The site on this target, a Phage-Barnase-EndoU-ColicinE5/D-RelE like nuclease 2 domain-containing protein from a Candidatus Bathyarchaeota archaeon, posed a problem of mixed chemistry. Arginines, lysines and histidines shared the surface with an aspartate, aromatic rings and an aliphatic patch. A binder covering such a surface has to compensate for the water it strips from polar groups.

Target sequence: MEGCDEFTVSDNVVKHVFKRHRDWVNMIGLRSVEDVKTFMMDVLKRPDEVYRDNFNGNIRYFLRRISDDYWLCVITVGSEARTAYLINQKKYSRYRVARWL

Starting nanobody: QVQLQESGGGLVQAGGSLRLSCAASGRGIRILDAGWYRQAPGKERELVATITYGGDTDYADSVRGRFTIARDNAKNTVYLQMNSLNPEDTAVYYCNADLRYRDEPEEGEYWGQGTQVTVSS

The predicted pose of the binder on its target:
């Protein structure tokens, strides 16, 4: 069900990621707007895990495991990507009990 | 731009009560999960109580039954009611919370600067 949606990753969202969340972009070695956009879309289409926000059901979290210590979390409102950032094991465990459905 | 501010600390006699408040500043900012921590001189900072956005609470064994964490989402504030205080409760108390701006999924973890609680015998 979650993998059947059509998603949008805009240039503005990618600029936001470069401004606020560059750590994962650098960790993966991505260099261009197109590369980041493609990677985020890949996570949305083929996530390892998907969760809904328990506060706002229009928010979904699409997770890709990127190392032993980190997931990349691409987050949507409806079908539109709004941000992407790293979460570590501790934050993952907290979200599982307190943030996700 | 975004701050957590603790208040309500002070000097109190053993057996007394205090209520700590932790308010998040900024329009559209919401406290999601939050907690109170404390640090006595020469000790590590320890968790005292937590509350989820949905209101589920948990407590350290040393304060269970004496302290109550609560939230008022309309005031964007978390409280710690401390009853039956004893000198071992003396510490700087810190608020910690995840804050979200409006309906944006972006969030950050914030700490207050701390408020001193001193319980005299």
């Amino acid at each position: 069900m979650e993998g059947c949606d059509e998603f949008t990753v805009s240039d503005n969202v990618v600029k936001h990621v470069f401004k606020r969340h560059r750590d994962w972009v650098n960790m993966i070695g991505l260099r261009s707007v197109e590369d980041v956009k493609t990677f985020m879309m890949d996570v949305l289409k083929r996530p390892d895990e998907v969760y809904r926000d328990n506060f706002n059901g229009n928010i979904r979290y699409f997770l890709r495991r990127i190392s032993d210590d980190y997931w990349l979390c691409v987050i949507t409102v409806g079908s539109e990507a709004r941000t992407a950032y790293l979460i570590n094991q501790k934050k993952y465990s907290r979200y599982r009990v307190a943030r996700w459905l | 731009q975004v701050q957590l501010q603790e208040s309500g600390g002070g000097l109190v006699q053993a057996g007394g009560s205090l209520r700590l408040s932790c308010a998040a500043s900024g329009r559209g900012i919401r406290i999601l999960d939050a907690g109170w921590y404390r640090q006595a001189p020469g000790k590590e900072r320890e968790l005292v109580a937590t509350i989820t956005y949905g209101g589920d609470t948990d407590y350290a064994d040393s304060v269970r039954g004496r302290f109550t964490i609560a939230r008022d989402n309309a005031k964007n504030t978390v409280y710690l009611q401390m009853n039956s205080l004893n000198p071992e409760d003396t510490a700087v108390y810190y608020c910690n919370a995840d804050l979200r701006y409006r309906d944006e999924p972006e969030e950050g973890e914030y700490w207050g600067q701390g408020t001193q609680v001193t319980v005299s015998s």

All structures and outcomes here came from computation, and no affinity was measured. Each round applied one or two swaps to the template, the best design so far. Swapped residues always belong to the binder, and numbering runs sequentially along each chain, without an antibody scheme.

## Round 1: Pro105→Ile

Pro105, in CDR3, rested against target Ile59, Ile75, Val77 and Arg82. According to the prediction, the Pro105→Ile variant bound worse than the template. It could not be placed reliably on the target. Isoleucine is also nonpolar, so proline's compact shape or backbone restraint probably mattered.

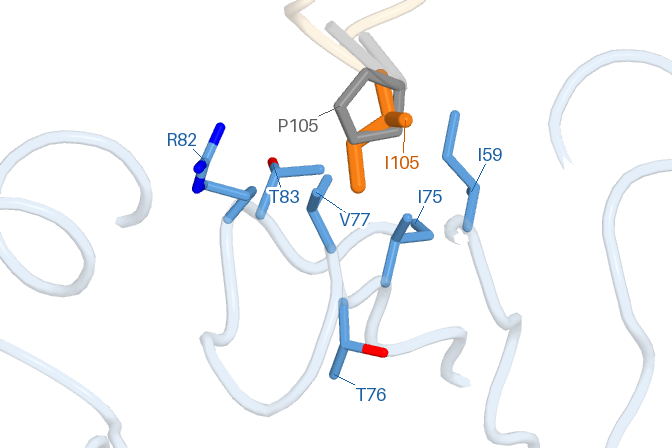
Pro105→Ile by target Ile59, Ile75, Val77 and Arg82, with the old side chain gray, the new one orange and target residues blue. Throughout, dashed lines are the polar contacts of just the one model drawn; the description keeps to bonds found in a majority of the models.

## Round 2: Arg100→Lys and Glu106→Trp

In CDR3, Arg100 formed a salt bridge with target Asp53 and a hydrogen bond to Tyr61, close to the like-charged Arg99. Binder Glu106 hydrogen-bonded to target His16, His21 and Thr83. With both swaps in place, predicted binding fell. No dependable structure emerged, and either swap could have disrupted these polar pairings.

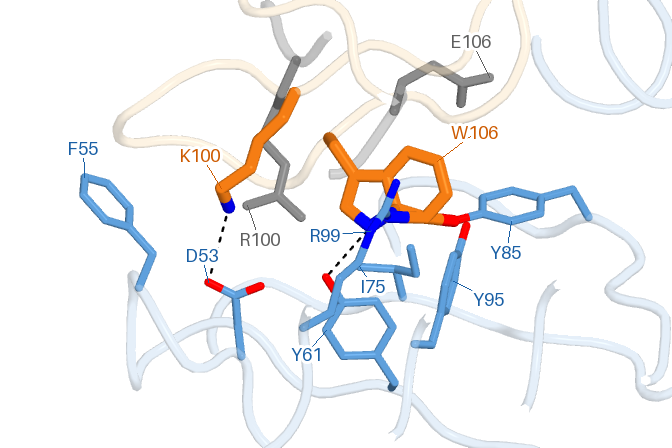
Arg100→Lys and Glu106→Trp, with target Asp53, Tyr61, Tyr85 and Arg99.

## Round 3: Glu104→Ala

Glu104 of CDR3 made a salt bridge with target Arg82. All told, the Glu104→Ala variant was predicted to bind more weakly. Its placement was uncertain, but alanine cannot pair with a charge, making the lost bridge a likely cause.

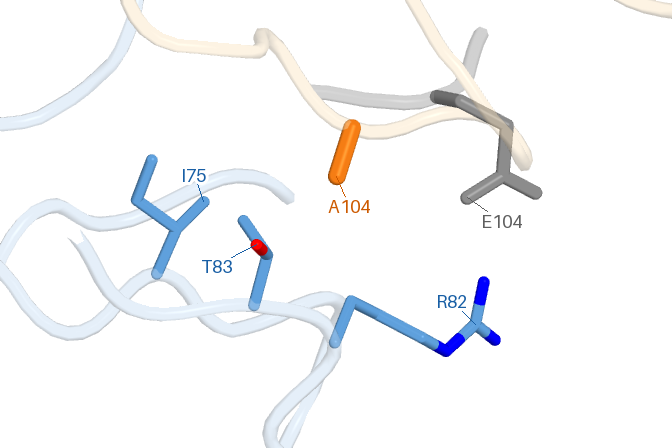
Glu104→Ala near target Ile75, Arg82 and Thr83.

## Round 4: Glu106→Leu

Glu106 lay against target His21 and hydrogen-bonded to it, His16 and Thr83. Applied to this binder, Glu106→Leu was predicted to be roughly neutral, and the template was kept. Leucine's contacts were unresolved, but the result suggested that those hydrogen bonds gave little net benefit.

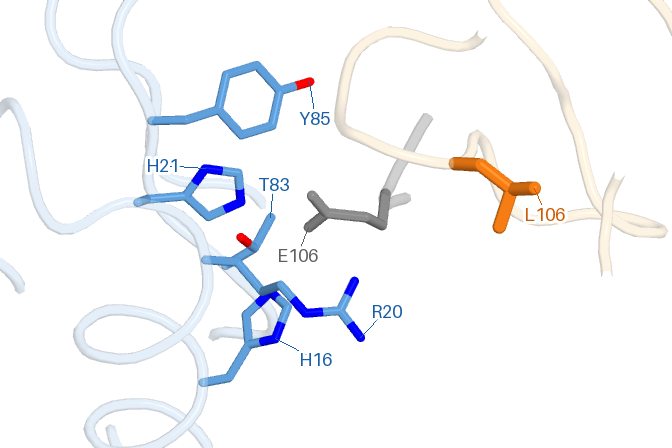
Glu106→Leu beside target His16, His21 and Thr83.

## Round 5: Arg100→Lys and Glu104→Ile

Binder Arg100 and Glu104 bridged to target Asp53 and Arg82, respectively. This pair of swaps was worth a look, because it impaired modelled binding. The geometry was unclear. Losing the charge at 104 might have sufficed, as in round 3, so lysine's effect remained unknown.

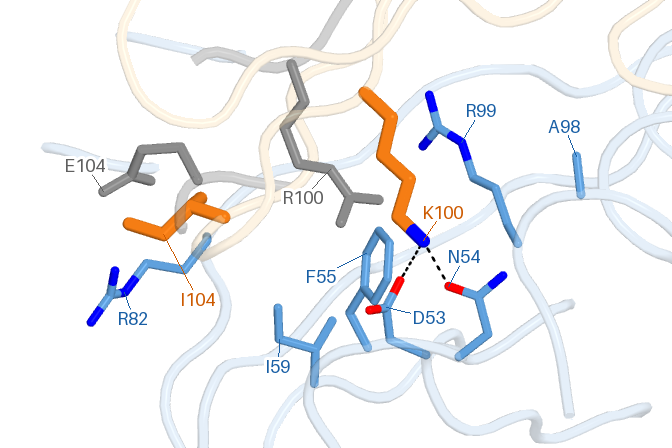
Arg100→Lys and Glu104→Ile, with target Asp53, Phe55, Arg82 and Arg99.

## Round 6: Arg100→Gln

Arg100 had both an acidic partner, target Asp53, and a basic neighbour, target Arg99. According to the prediction, the Arg100→Gln variant bound about as well as the template, which stayed. No trustworthy pose was found. A neutral side chain may have given up attraction and repulsion in similar measure.

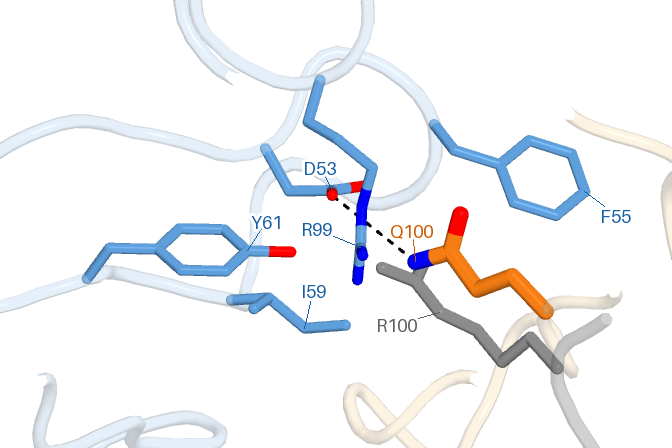
Arg100→Gln among target Asp53, Tyr61 and Arg99.

## Round 7: Glu107→Val

Glu107 in CDR3 hydrogen-bonded to target Tyr95 and paired with target Arg99. With Glu107→Val in place, computed binding fell. The new contacts could not be assigned, but valine can make neither polar interaction, which plausibly explained the drop.

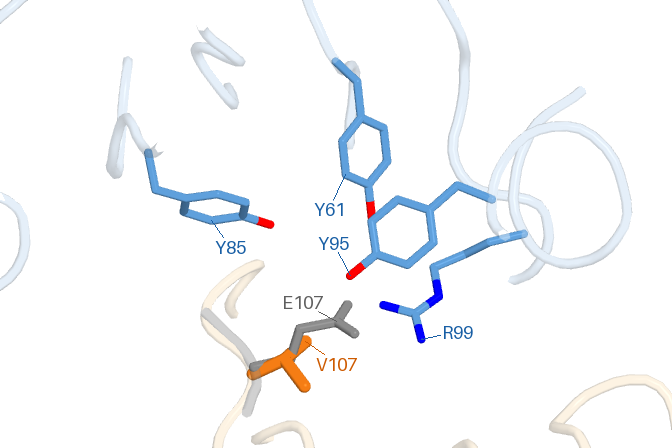
Glu107→Val near target Tyr95 and Arg99.

## Round 8: Asp33→Asn

Asp33, in CDR1, formed a salt bridge with target Arg99. All told, the Asp33→Asn variant was predicted to bind far more strongly, and it became the template.

Asn33 had no stable partner, and the nanobody shifted. Binder Arg30 gained a hydrogen bond to target Asn54, binder Arg100 settled against target Phe55, and binder Tyr53 moved from that ring to target Ala98. Binder Leu32 lost its packing against target Arg99, and binder Asp98 its bridge to target Arg94. The gain probably reflected this broader rearrangement.

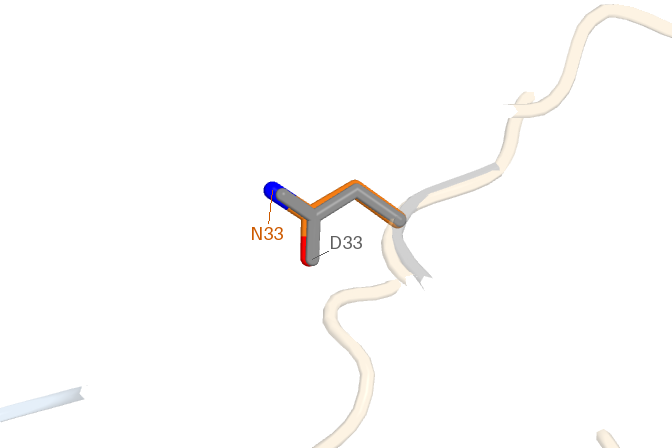
Asp33→Asn, with the old binder laid onto the new pose and no target residue close enough to draw.

## Round 9: Glu109→Gln

Glu109 in CDR3 had no lasting contact with the target. Glu109→Gln deserved a look, because it improved predicted binding, and it was carried forward with Asn33. Glutamine found no steady partner either, so the contacts did not explain the gain.

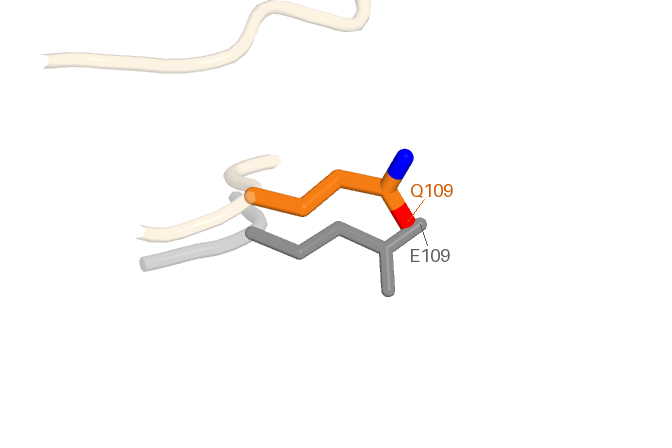
Glu109→Gln, with no target residue near enough to show.

## Round 10: Leu32→Met and Asp103→Ala

Leu32 in CDR1 only grazed target Arg99, while Asp103 in CDR3 brushed target Asn56, Val77 and Arg82. Applied together, the swaps were predicted to be highly detrimental. The variant had no well-defined placement, and such faint original contacts did not account for so large a loss.

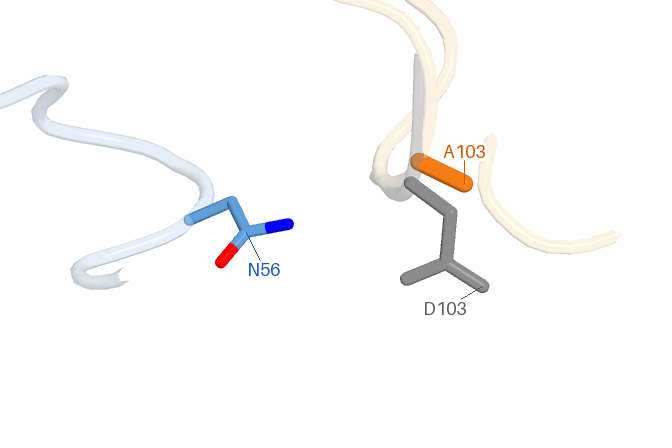
Asp103→Ala beside target Asn56.

## Round 11: Leu32→Tyr and Arg102→Lys

Leu32 still skimmed target Arg99. Arg102 in CDR3 lay against target Phe55 and Asn56, hydrogen-bonding to the former's backbone and, through its own backbone, to the latter. According to the prediction, the double variant bound far worse than the template. Its contacts were uncertain. Lysine may have failed to replace arginine's flat guanidinium group, or tyrosine may have been too bulky.

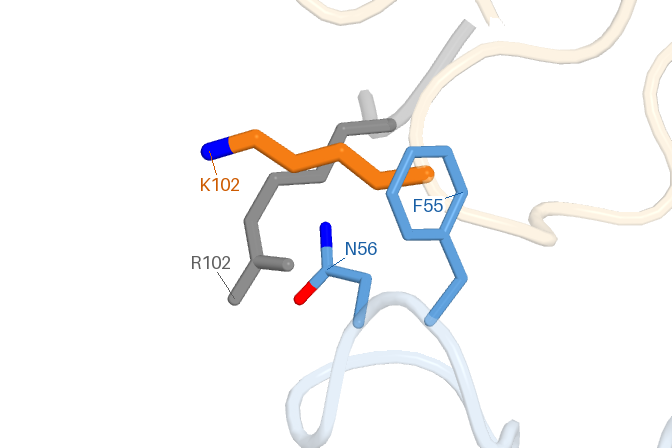
Arg102→Lys by target Phe55 and Asn56, with the variant laid onto the earlier design's pose.

## Round 12: Asn33→Asp and Gly108→Pro

Neither Asn33 in CDR1 nor Gly108 in CDR3 touched the target consistently. With both swaps in place, predicted binding rose, and this variant, retaining Gln109, became the template.

The pose shifted again. Pro108 nestled against target His21 and Tyr85, its backbone hydrogen-bonding to target Arg20. The restored Asp33 now paired with target Arg94. Binder Thr52 also met that arginine, binder Asp98 bridged to target Lys91, and the backbone of binder Asp103 bonded to target Asn56. Binder Arg30 lost its bond to target Asn54, and binder Arg102 its hold on target Phe55. Proline may have stiffened the loop while adding packing, although neither swap was tested alone on this template.

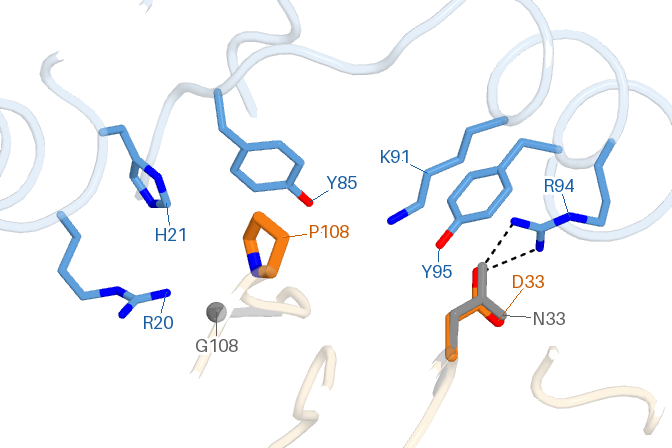
Asn33→Asp and Gly108→Pro by target Arg20, His21, Tyr85 and Arg94, with the old binder laid onto the new pose.

## Round 13: Asp58→Leu

Asp58 in CDR2 made only glancing contact with target Lys90. All told, the Asp58→Leu variant was expected to bind far more weakly. It yielded no reliable pose. Longer-range attraction to this basic region may have mattered, since the slight contact alone did not explain the loss.

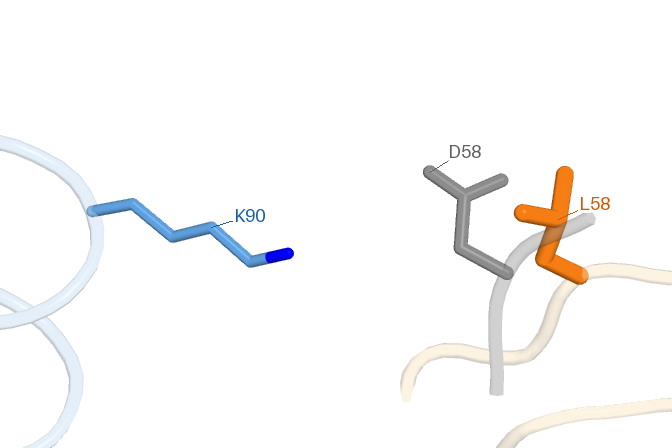
Asp58→Leu near target Lys90.

## Round 14: Glu104→Trp and Glu107→His

Glu104 still paired with target Arg82. Glu107 by now bridged to target Arg20 and hydrogen-bonded to target His16, His21 and Thr83. Applied to this binder, the two swaps were predicted to be severely detrimental. No clear structure resulted, but removing both carboxylates probably broke both bridges, in keeping with rounds 3 and 7.

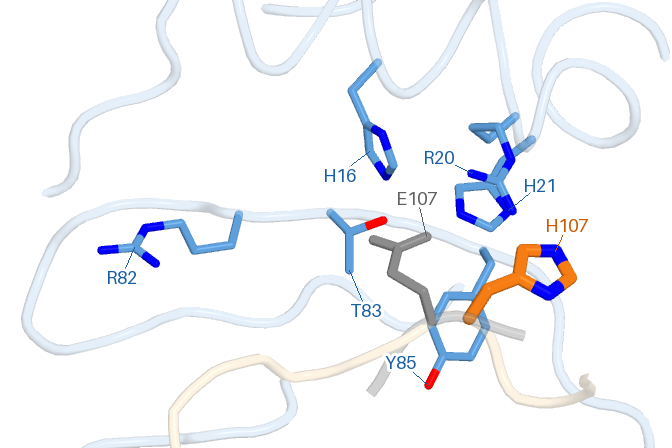
Glu107→His among target His16, Arg20, His21 and Thr83.

## Round 15: Asp33→Ser and Asp58→Glu

Asp33 bridged to target Arg94, and Asp58 just reached target Lys90. These swaps were worth a look, because they sharply impaired computed binding. The variant's position was unresolved. Serine may have cost a useful bridge, or glutamate may have been too long. Since removing the charge at 33 had helped in round 8, any need for it probably depended on the pose.

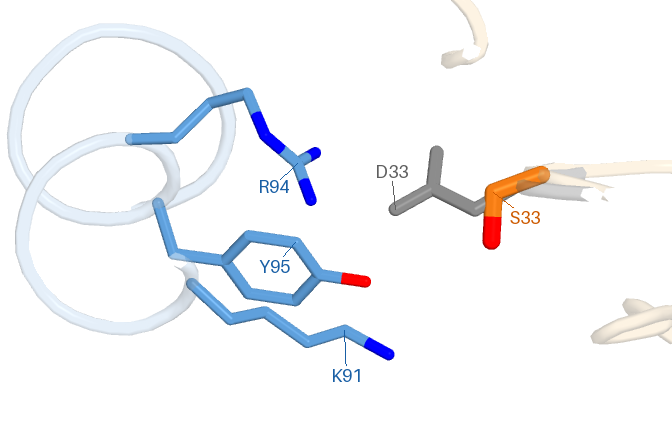
Asp33→Ser by target Lys91, Arg94 and Tyr95, with the variant laid onto the earlier design's pose.

## Round 16: Arg100→Tyr and Asp103→Trp

Arg100 paired with target Asp53 and leaned on Phe55 near Arg99, while the backbone of binder Asp103 bonded to target Asn56. According to the prediction, this variant bound far worse than the template.

In a different pose, Tyr100 hydrogen-bonded to target Asp53 and lay against Phe55 and Arg99. Trp103 covered target Ile59, Ile75, Val77 and Arg82, with a backbone bond to target Tyr85. That patch had been the seat of binder Pro105, so the new contacts may have displaced a better arrangement.

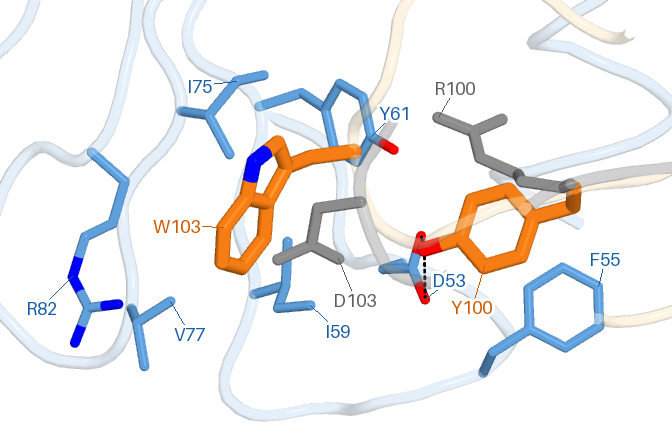
Arg100→Tyr and Asp103→Trp by target Asp53, Phe55, Ile59, Ile75, Val77 and Arg82, with the old binder laid onto the new pose.

## What the predictions favored

The best design came from round 12. It differed from the start only by Gly108→Pro and Glu109→Gln, yet was predicted to bind far better, with a confidently modelled interface.

Final nanobody: QVQLQESGGGLVQAGGSLRLSCAASGRGIRILDAGWYRQAPGKERELVATITYGGDTDYADSVRGRFTIARDNAKNTVYLQMNSLNPEDTAVYYCNADLRYRDEPEEPQYWGQGTQVTVSS

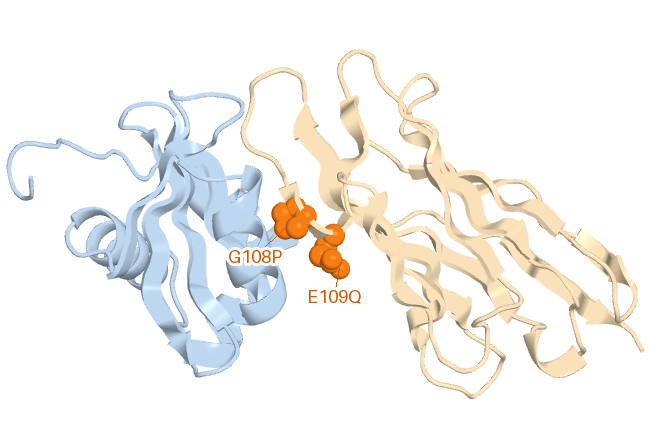
The final complex, with the target pale blue, the binder pale orange and the side chains changed by Gly108→Pro and Glu109→Gln as orange spheres.

The predictions favored a CDR3 that combined acids for the target's basic groups with compact rings for packing. Binder Glu104, Glu106 and Glu107 paired with target Arg82, Arg99 and Arg20, respectively. Binder Pro105 covered the aliphatic patch, Pro108 met target His21 and Tyr85, and Arg100 engaged target Asp53 and Phe55. Binder Asp33 and Asp98 added bridges to target Arg94 and Lys91. Not every charge appeared necessary: the starting design tolerated Gln100 or Leu106, and neutral glutamine was preferred at 109.

The predictions argued against nonpolar replacements for the acids at 58, 104 and 107, and against isoleucine at 105. They also disfavored every variant that introduced a large aromatic residue, although each of those carried a second swap.